# An antibody Fv against a bacterial HPr domain-containing protein

A lone tryptophan sits on a strand of the target, a bacterial HPr domain-containing protein, amid acidic and basic side chains. The site extends across these strands, around a short loop and onto a helix.

Target sequence: MIEKEVDITNKVGLHARAASLLVEAAHKFRSRIWIEKDGQVADGKNIMSLLLLAADKGSSIKIRTKGSDAAEAVQTLVRLVKNKFGEE

Starting Fv: VH: EVQLVESGGGLVKPGGSLRLSCAASGFTISDYYMHWVRQTPEKRLEWVATISEGRGKTYFPDSVKGRFTISRDNAKNSLYLQMNSLRAEDTAVYYCARLLYDEDEVSGVGLDVWGQGTTVTVSS VL: DIVMTQTPLSLSVTPGQPASISCKSSQRLVQPIGITMLNWYLQKPGQSPQLLIYYASSRFSGVPDRFSGSGSGTDFTLKISRVEAEDVGVYYCMQAQGMRITFGGGTKVEIK

Here is the predicted structure of the unmutated complex.
């Protein structure tokens, strides 16, 4: 199990487009992926689960990965969040 | 082997301050969500503070927000509750407790380790 | 905050007989991942609370199988199939849906 904490800094937060990009990136990995915000846990490979987090700008999220490619998965997802999902 | 031991309770007047300590052994305190939960004379359980693992984000109920502060000292493997502006309704036994995570579900299980508690009495 | 309402406030049970405790939440207890963050705790006389049930129905390690939890959404039940003398104490439900944890008011179980 690998864990990294990262802040949501894009203007609109983890909305439909950003959540879709995260899910697309997560599906490239064999590892299981979880996203946690303020005690709420979502499946990183499930778009509806992610949208229920309502992770707005200024939220802190934890990305947890488990599996053979867990290190690469967590780094890729952290990079996507830090790059604001290619948004403002 | 895994243990939490609270200390620092006592008698204090309304408006006063008190600092509770919780010494952890058998595990690294910064790897877990840690909580303070109090038990009133009426035997109700009330959550009063949380500090997250890692970065140490803190959470409080409205009843103590702004009056209580939770912190930890990783070098001493200890948790603290600073209580200011104490009121009669803060009279309780104060427990520290550890949140166990289920690695398979990657979700909180429950408060698997509790200390013995320390008694705080707020009285004139 | 989510209000947790336990009933009854107390139970007096003949040894070997079943006991049932209800816990109702003011809001649905469902995580985005689908897990229900509902715990049951027992506080025996003179002791700290101990975890019995998590995720509404999962027994914690070392808990006898005479304890069972059930329910979903807002209605939860703890059952003891055959009450023993060591089961005496106060039972609490607890929700941890988010970071604002709340407990039920407690149910005292005694042997008569």
């Amino acid at each position: 199990m690998i864990e990294k904490e990262v802040d949501i800094t894009n203007k609109v937060g983890l909305h439909a487009r950003a959540a879709s990009l995260l899910v697309e990136a997560a599906h490239k990995f064999r590892s299981r992926i979880w996203i946690e915000k303020d005690g709420q846990v979502a499946d990183g490979k499930n778009i509806m689960s992610l949208l229920l987090l309502a992770a707005d700008k200024g939220s802190s999220i934890k990305i947890r990965t488990k599996g053979s490619d867990a290190a690469e998965a967590v780094q890729t997802l952290v990079r996507l969040v830090k790059n604001k999902f290619g948004e403002e | 082997e895994v243990q939490l031991v609270e200390s620092g309770g006592g008698l204090v007047k309304p408006g006063g301050s008190l600092r509770l300590s919780c010494a952890a052994s058998g595990f690294t305190i910064s790897d877990y969500y840690m909580h303070w939960v109090r038990q009133t004379p009426e035997k109700r359980l009330e959550w009063v503070a949380t500090i997250s693992e890692g970065r140490g984000k803190t959470y409080f109920p409205d009843s103590v927000k702004g009056r209580f502060t939770i912190s930890r000292d990783n070098a001493k493997n200890s948790l603290y509750l600073q209580m200011n502006s104490l009121r009669a309704e803060d009279t309780a036994v104060y427990y520290c407790a550890r949140l166990l995570y289920d690695e398979d579900e990657v979700s909180g299980v429950g408060l698997d380790v509790w200390g013995q508690g320390t008694t705080v009495t707020v009285s004139s | 905050d989510i209000v947790m309402t336990q009933t009854p406030l107390s139970l007096s049970v003949t040894p070997g007989q079943p006991a049932s405790i209800s816990c109702k939440s003011s809001q649905r207890l469902v995580q985005p991942i689908g897990i229900t963050m509902l715990n049951w705790y027992l506080q025996k006389p003179g002791q700290s609370p101990q975890l019995l049930i998590y995720y509404a129905s999962s027994r914690f390690s070392g808990v006898p199988d005479r304890f069972s939890g059930s329910g979903s959404g807002t209605d939860f039940t703890l059952k003891i199939s055959r009450v023993e003398a060591e089961d005496v104490g106060v039972y609490y439900c607890m929700q941890a849906q988010g970071m604002r944890i709340t407990f039920g008011g407690g149910t005292k179980v005694e042997i008569k």

Nothing here is measured in a lab: structures are predicted, and each effect is judged by a computed score. Numbering is sequential along each chain, not by an antibody scheme. Binder residues are marked heavy or light; all others are the target's.

## The heavy-chain loops and CDR-L1

Trial 1 combines heavy Y33F in CDR-H1 with light Q31N in CDR-L1, and predicted affinity falls sharply. In the starting design, heavy Tyr33 hydrogen-bonds to Glu36 and Lys62, and light Gln31 to the backbone of Gly39 and Val41. Phenylalanine lacks the hydroxyl and asparagine has less reach, but the variant cannot be placed reliably, so either could be responsible.

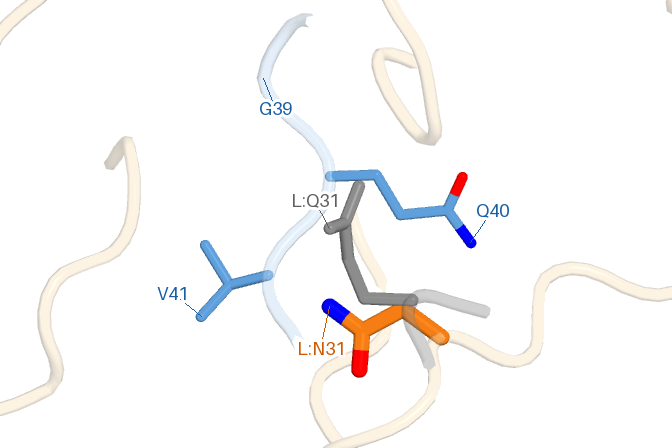
Light Q31N with target Gly39, Gln40 and Val41, showing the old side chain in gray, the new in orange and the target in blue. These views use one predicted model apiece and draw its polar contacts as dashes; the text goes by what most predictions agree on, which may be fewer bonds.

Trial 2, with heavy R55I, heavy E105F and light P32T, is far inferior by the score. Heavy Arg55 in CDR-H2 ordinarily forms salt bridges with Glu5 and Asp7, heavy Glu105 in CDR-H3 grazes Trp34, and light Pro32 nestles against Gln40, Val41, Ala42 and Leu52. Lost charge pairing and ring packing are plausible causes, though no dependable structure emerges.

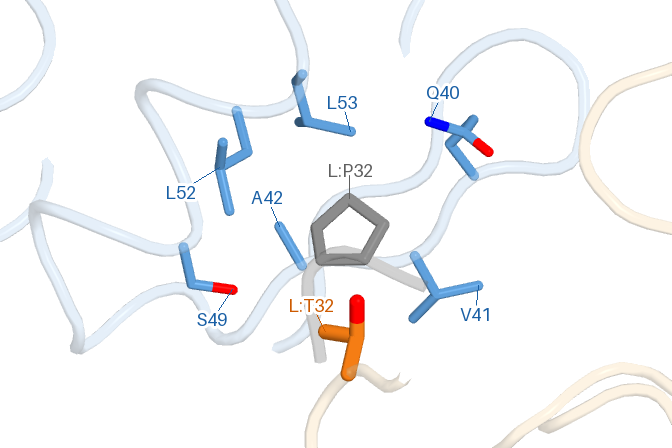
Light P32T, overlaid on the earlier pose, with target Gln40, Val41, Ala42, Ser49 and Leu52.

Trial 3 makes heavy Y33L alone, and predicted affinity is essentially unchanged. Leucine gives up the hydrogen bonds to Glu36 and Lys62 and finds no lasting contact, so those bonds appear dispensable. This casts suspicion on light Q31N in trial 1, without isolating it.

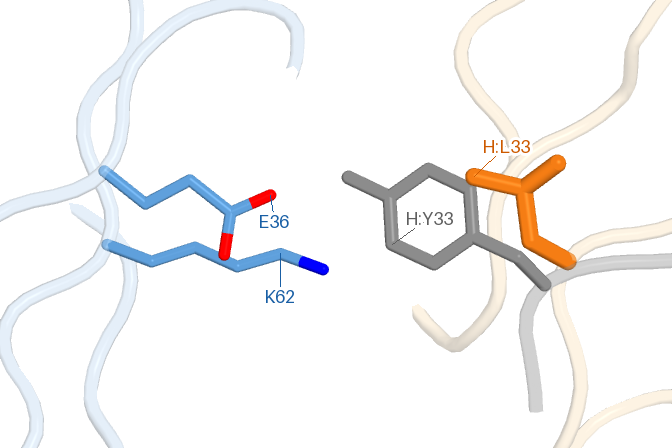
Heavy Y33L with target Glu36 and Lys62.

Trial 4 brings heavy R55D, light Q31H and light P32K, and is predicted to destabilize the complex severely. The binding geometry is uncertain. Aspartate would face the acidic Glu5 and Asp7 that arginine pairs with, while the light substitutions could disturb the backbone bonds and packing around Val41.

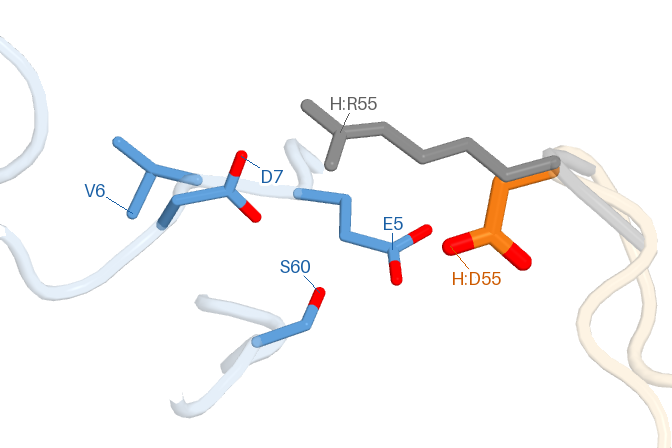
Heavy R55D, overlaid on the earlier pose, with target Glu5, Val6, Asp7 and Ser60.

## CDR-H2 and CDR-H3 on the strands

Trial 5 pairs heavy D104E with heavy V106G, and predicted affinity rises greatly. Heavy Glu104 keeps the salt bridge to Lys66 and adds a backbone hydrogen bond with Arg32. Glycine surrenders valine's packing against Met1, Trp34 and Arg64, yet heavy Glu103 now rests on Met1, heavy Tyr59 packs against Asp38, and the backbone of heavy Glu105 bonds to Trp34. A longer acid and a flexible glycine may let CDR-H3 settle more closely. Both carry forward in the running best.

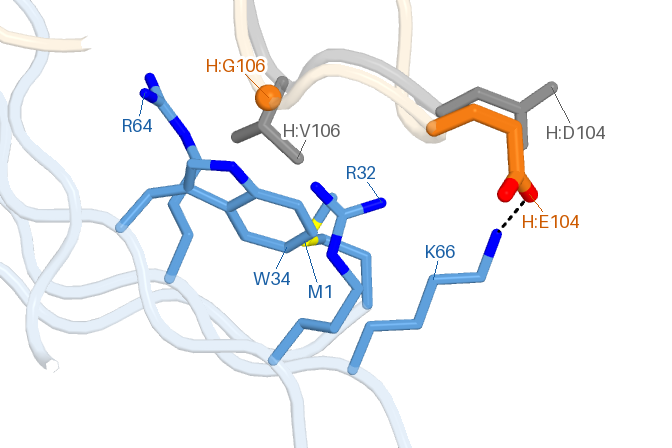
Heavy D104E and V106G with target Met1, Arg32, Trp34, Arg64 and Lys66.

Trial 6, heavy E53D in CDR-H2, is superior by the score and joins the running best. Aspartate retains the salt bridges to Lys62 and Arg64 and remains near the like-charged Glu3. A backbone hydrogen bond replaces the packing against Lys62, and heavy Arg55 gains one to Glu5, suggesting that the shorter acid draws the loop toward the strands.

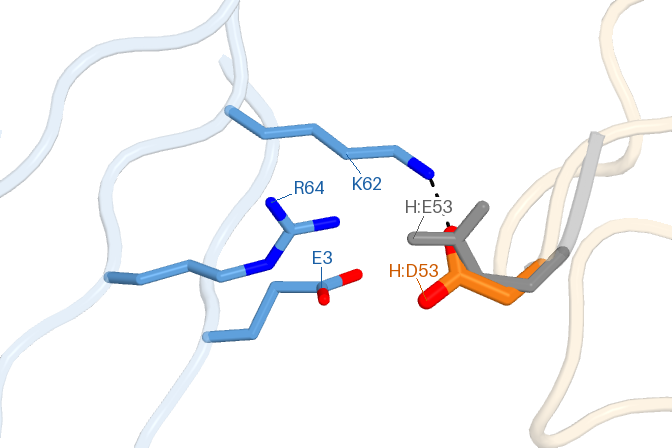
Heavy E53D with target Glu3, Lys62 and Arg64.

Trial 7 introduces heavy Y101P and G106D, and predicted affinity falls steeply. No trustworthy arrangement is found. Proline cannot reproduce tyrosine's hydrogen bond and broad packing with Arg64, and aspartate may crowd the spot where glycine skims Trp34, Val41 and Arg64.

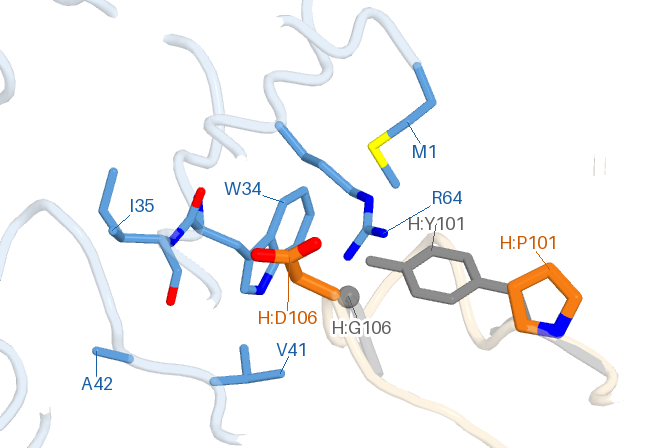
Heavy G106D and Y101P, overlaid on the earlier pose, with target Met1, Trp34, Val41 and Arg64.

Trial 8, heavy G54E with heavy Y101F, is far inferior by the score. Heavy Gly54 lies beside Glu5, where a new acid could be repelled, and phenylalanine lacks the hydroxyl for bonding to Arg64. With the variant's placement uncertain, both explanations remain inferences.

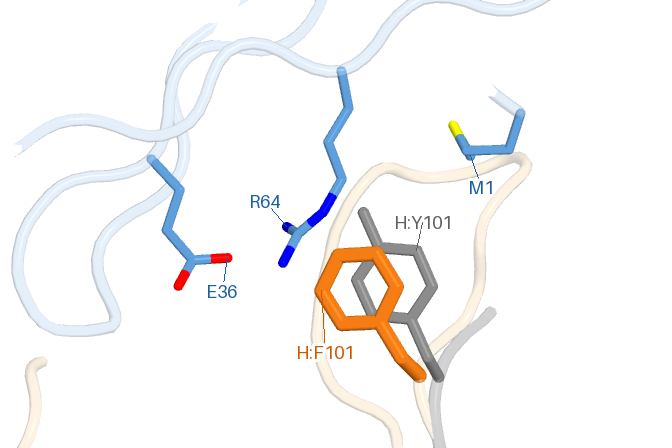
Heavy Y101F, overlaid on the earlier pose, with target Met1, Glu36 and Arg64.

## CDR-L3 and its neighbours around the Asp38 loop

Trial 9 combines heavy S52R, heavy S107T and light G98V, and is predicted to destabilize the complex strongly. All three original residues make only glancing contacts. The arginine gains a salt bridge to Glu5 but sits near the positive Lys62, which loses its bond to heavy Tyr33. Threonine packs against Val41, while the valine in CDR-L3 only brushes Gln40. Charge repulsion or the loss of glycine's flexibility may outweigh the gains.

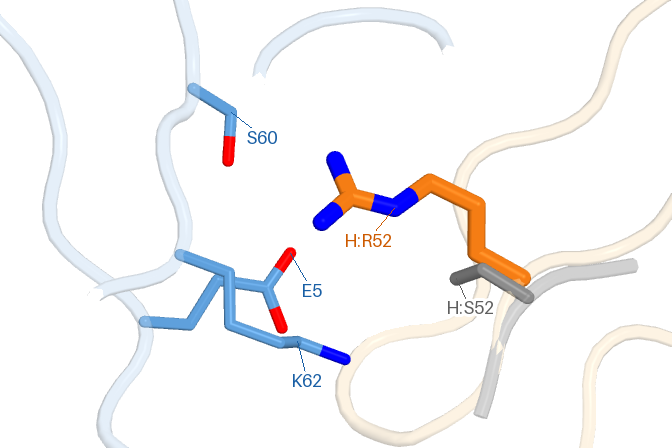
Heavy S52R with target Glu5, Ser60 and Lys62.

In trial 10, heavy E105F, light Q31S and light M99T together are far inferior by the score. Phenylalanine preserves the backbone bond to Trp34, and threonine keeps methionine's contact with Asp38 but not Gly39. Serine loses glutamine's bond to Val41, light Ile33 stops packing against Ala42 and Asp43, and heavy Tyr33 releases Lys62. A loosened CDR-L1 is a plausible cause.

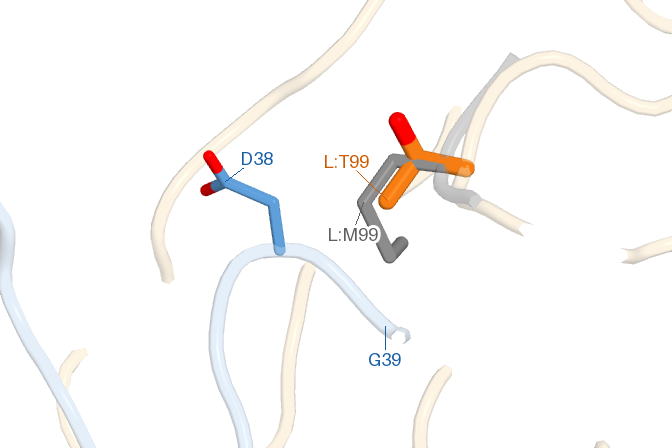
Light M99T with target Asp38 and Gly39.

Trial 11 makes heavy G106N, heavy S107L and light G98R, and predicted affinity falls sharply. Faint contacts become packing for asparagine on Trp34 and Arg64 and for leucine on Val41, while arginine merely grazes Gln40. However, heavy Glu104 loses Lys66, heavy Glu103 leaves Met1, and heavy Arg55 loses a backbone bond to Glu5. The added bulk seems to displace the heavy loops.

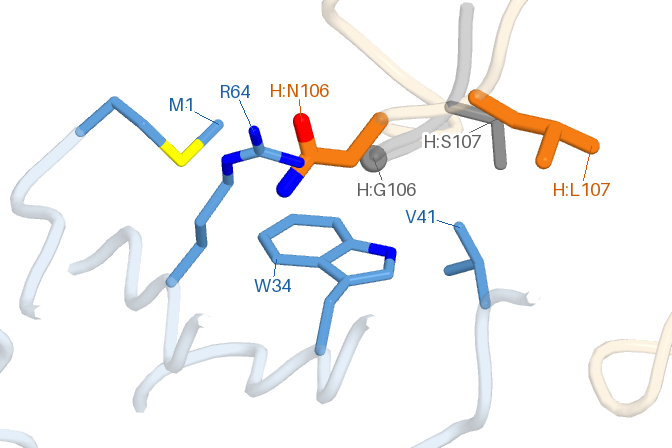
Heavy G106N and S107L with target Met1, Trp34, Val41 and Arg64.

Trial 12, with heavy E105R, light Q97L and light M99A, is about level with the running best and is not kept. The backbone bond to Trp34 survives the charge reversal, and leucine, like glutamine, only skirts Gly39 and Gln40. Alanine trades methionine's packing for a backbone-to-backbone bond with Asp38. Heavy Tyr33 switches from Lys62 to Gly39, while heavy Tyr101 and light Gln31 lose hydrogen bonds, so gains and losses may cancel.

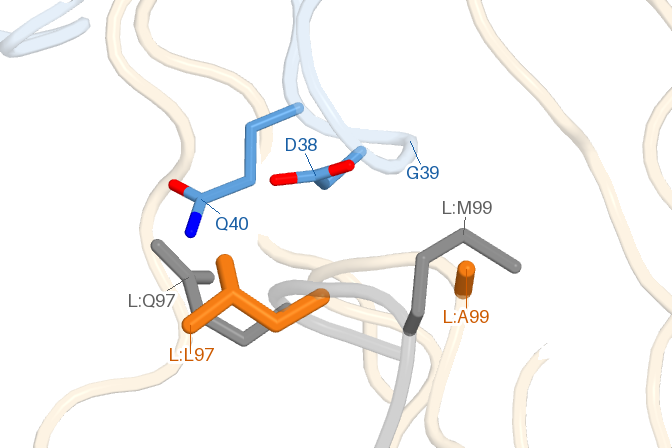
Light M99A and Q97L with target Asp38, Gly39 and Gln40.

## The charged strands around Arg64

Trial 13 pairs heavy R55H with heavy G106M and is predicted to destabilize the complex greatly. Histidine still lies against Glu5 but lacks arginine's hydrogen bonds there and its salt bridge to Asp7. Methionine packs against Met1, Trp34 and Arg64, as the starting valine does, and heavy Glu103 loses Met1. Either substitution could account for the drop.

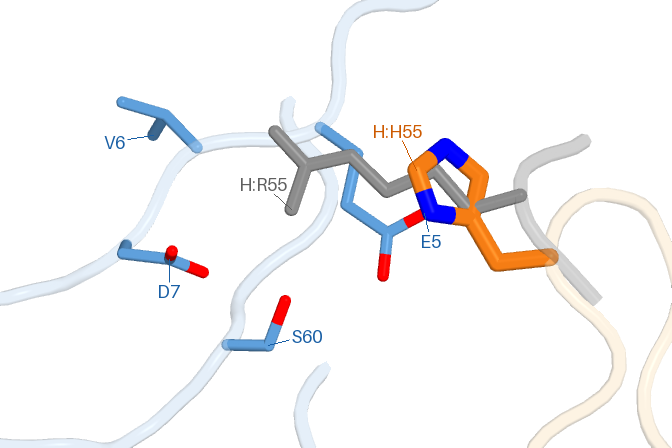
Heavy R55H with target Glu5, Val6, Asp7 and Ser60.

Trial 14 makes heavy D53R alone, and predicted affinity falls steeply. No reliable complex is modelled, but the likely reason is that a long cation replaces the acid that bridges Lys62 and Arg64.

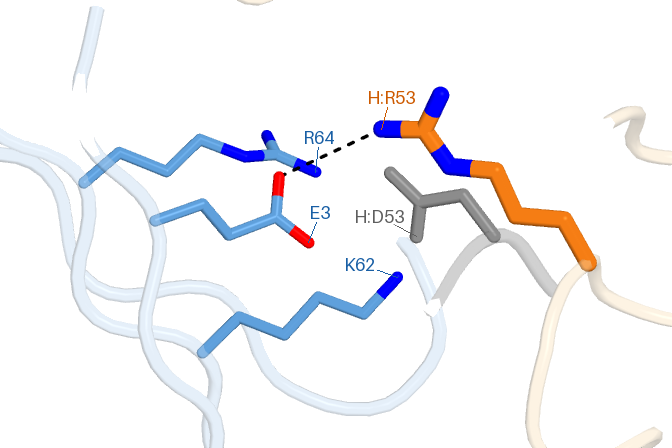
Heavy D53R with target Glu3, Lys62 and Arg64.

Trial 15 combines heavy G108Y, light Q97L and light M99A, is predicted to stabilize the complex, and becomes the running best. Where glycine in CDR-H3 makes no consistent contact, tyrosine hydrogen-bonds to Glu36 and Arg64 and packs against Glu36, Gly39 and Val41. The light substitutions behave as in trial 12; again heavy Tyr33 turns to Gly39 and heavy Tyr101 loses its bond to Arg64. The comparison points to the new tyrosine, although the two trials also differ at heavy position 105.

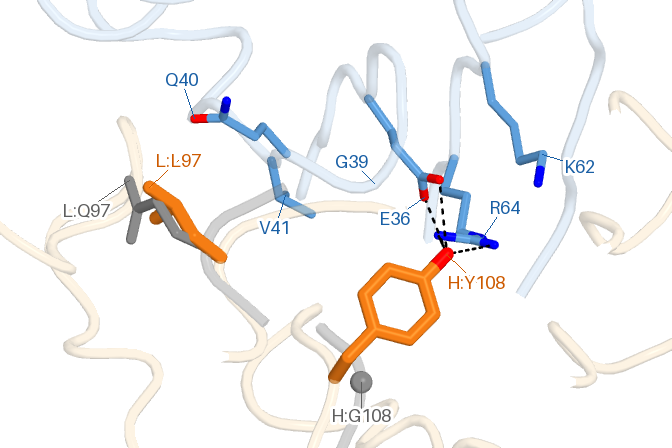
Heavy G108Y and light Q97L with target Glu36, Gly39, Gln40, Val41, Lys62 and Arg64.

## The whole interface

The best design overall comes from trial 15 and is far superior to the start by the score, with a confidently predicted interface. It carries heavy E53D, D104E, V106G and G108Y, plus light Q97L and M99A.

Final Fv: VH: EVQLVESGGGLVKPGGSLRLSCAASGFTISDYYMHWVRQTPEKRLEWVATISDGRGKTYFPDSVKGRFTISRDNAKNSLYLQMNSLRAEDTAVYYCARLLYDEEEGSYVGLDVWGQGTTVTVSS VL: DIVMTQTPLSLSVTPGQPASISCKSSQRLVQPIGITMLNWYLQKPGQSPQLLIYYASSRFSGVPDRFSGSGSGTDFTLKISRVEAEDVGVYYCMQALGARITFGGGTKVEIK

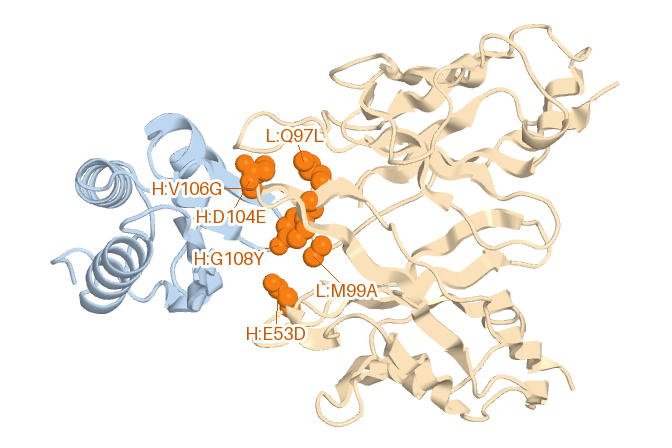
The final complex, with the target pale blue, the binder pale orange and side chains that differ from the start as orange spheres.

The predictions favor matched charges across the strands: a short acid at heavy 53 for Lys62 and Arg64, arginine at heavy 55 for Glu5 and Asp7, and glutamate at heavy 104 for Lys66. In CDR-H3 they also favor glycine at heavy 106 beside Trp34, and tyrosines at heavy 101 and 108, which offer both rings and hydroxyls near Arg64. Light Gln31, Pro32 and Ile33 hold the stretch around Val41 through backbone bonds and nonpolar packing. Heavy Lys57 and Tyr59, never varied, engage Asp38 alongside the backbone of light Ala99.

Heavy 33 and 105 and light 97 and 99 appear to tolerate some change. The predictions disfavor a positive charge at heavy 53 and, on evidence from combined substitutions only, a side chain at heavy 106 or the replacement of heavy Arg55, heavy Tyr101, light Gln31, light Pro32 or light Gly98. Extra packing appears worthwhile only where it leaves the neighbouring salt bridges in place.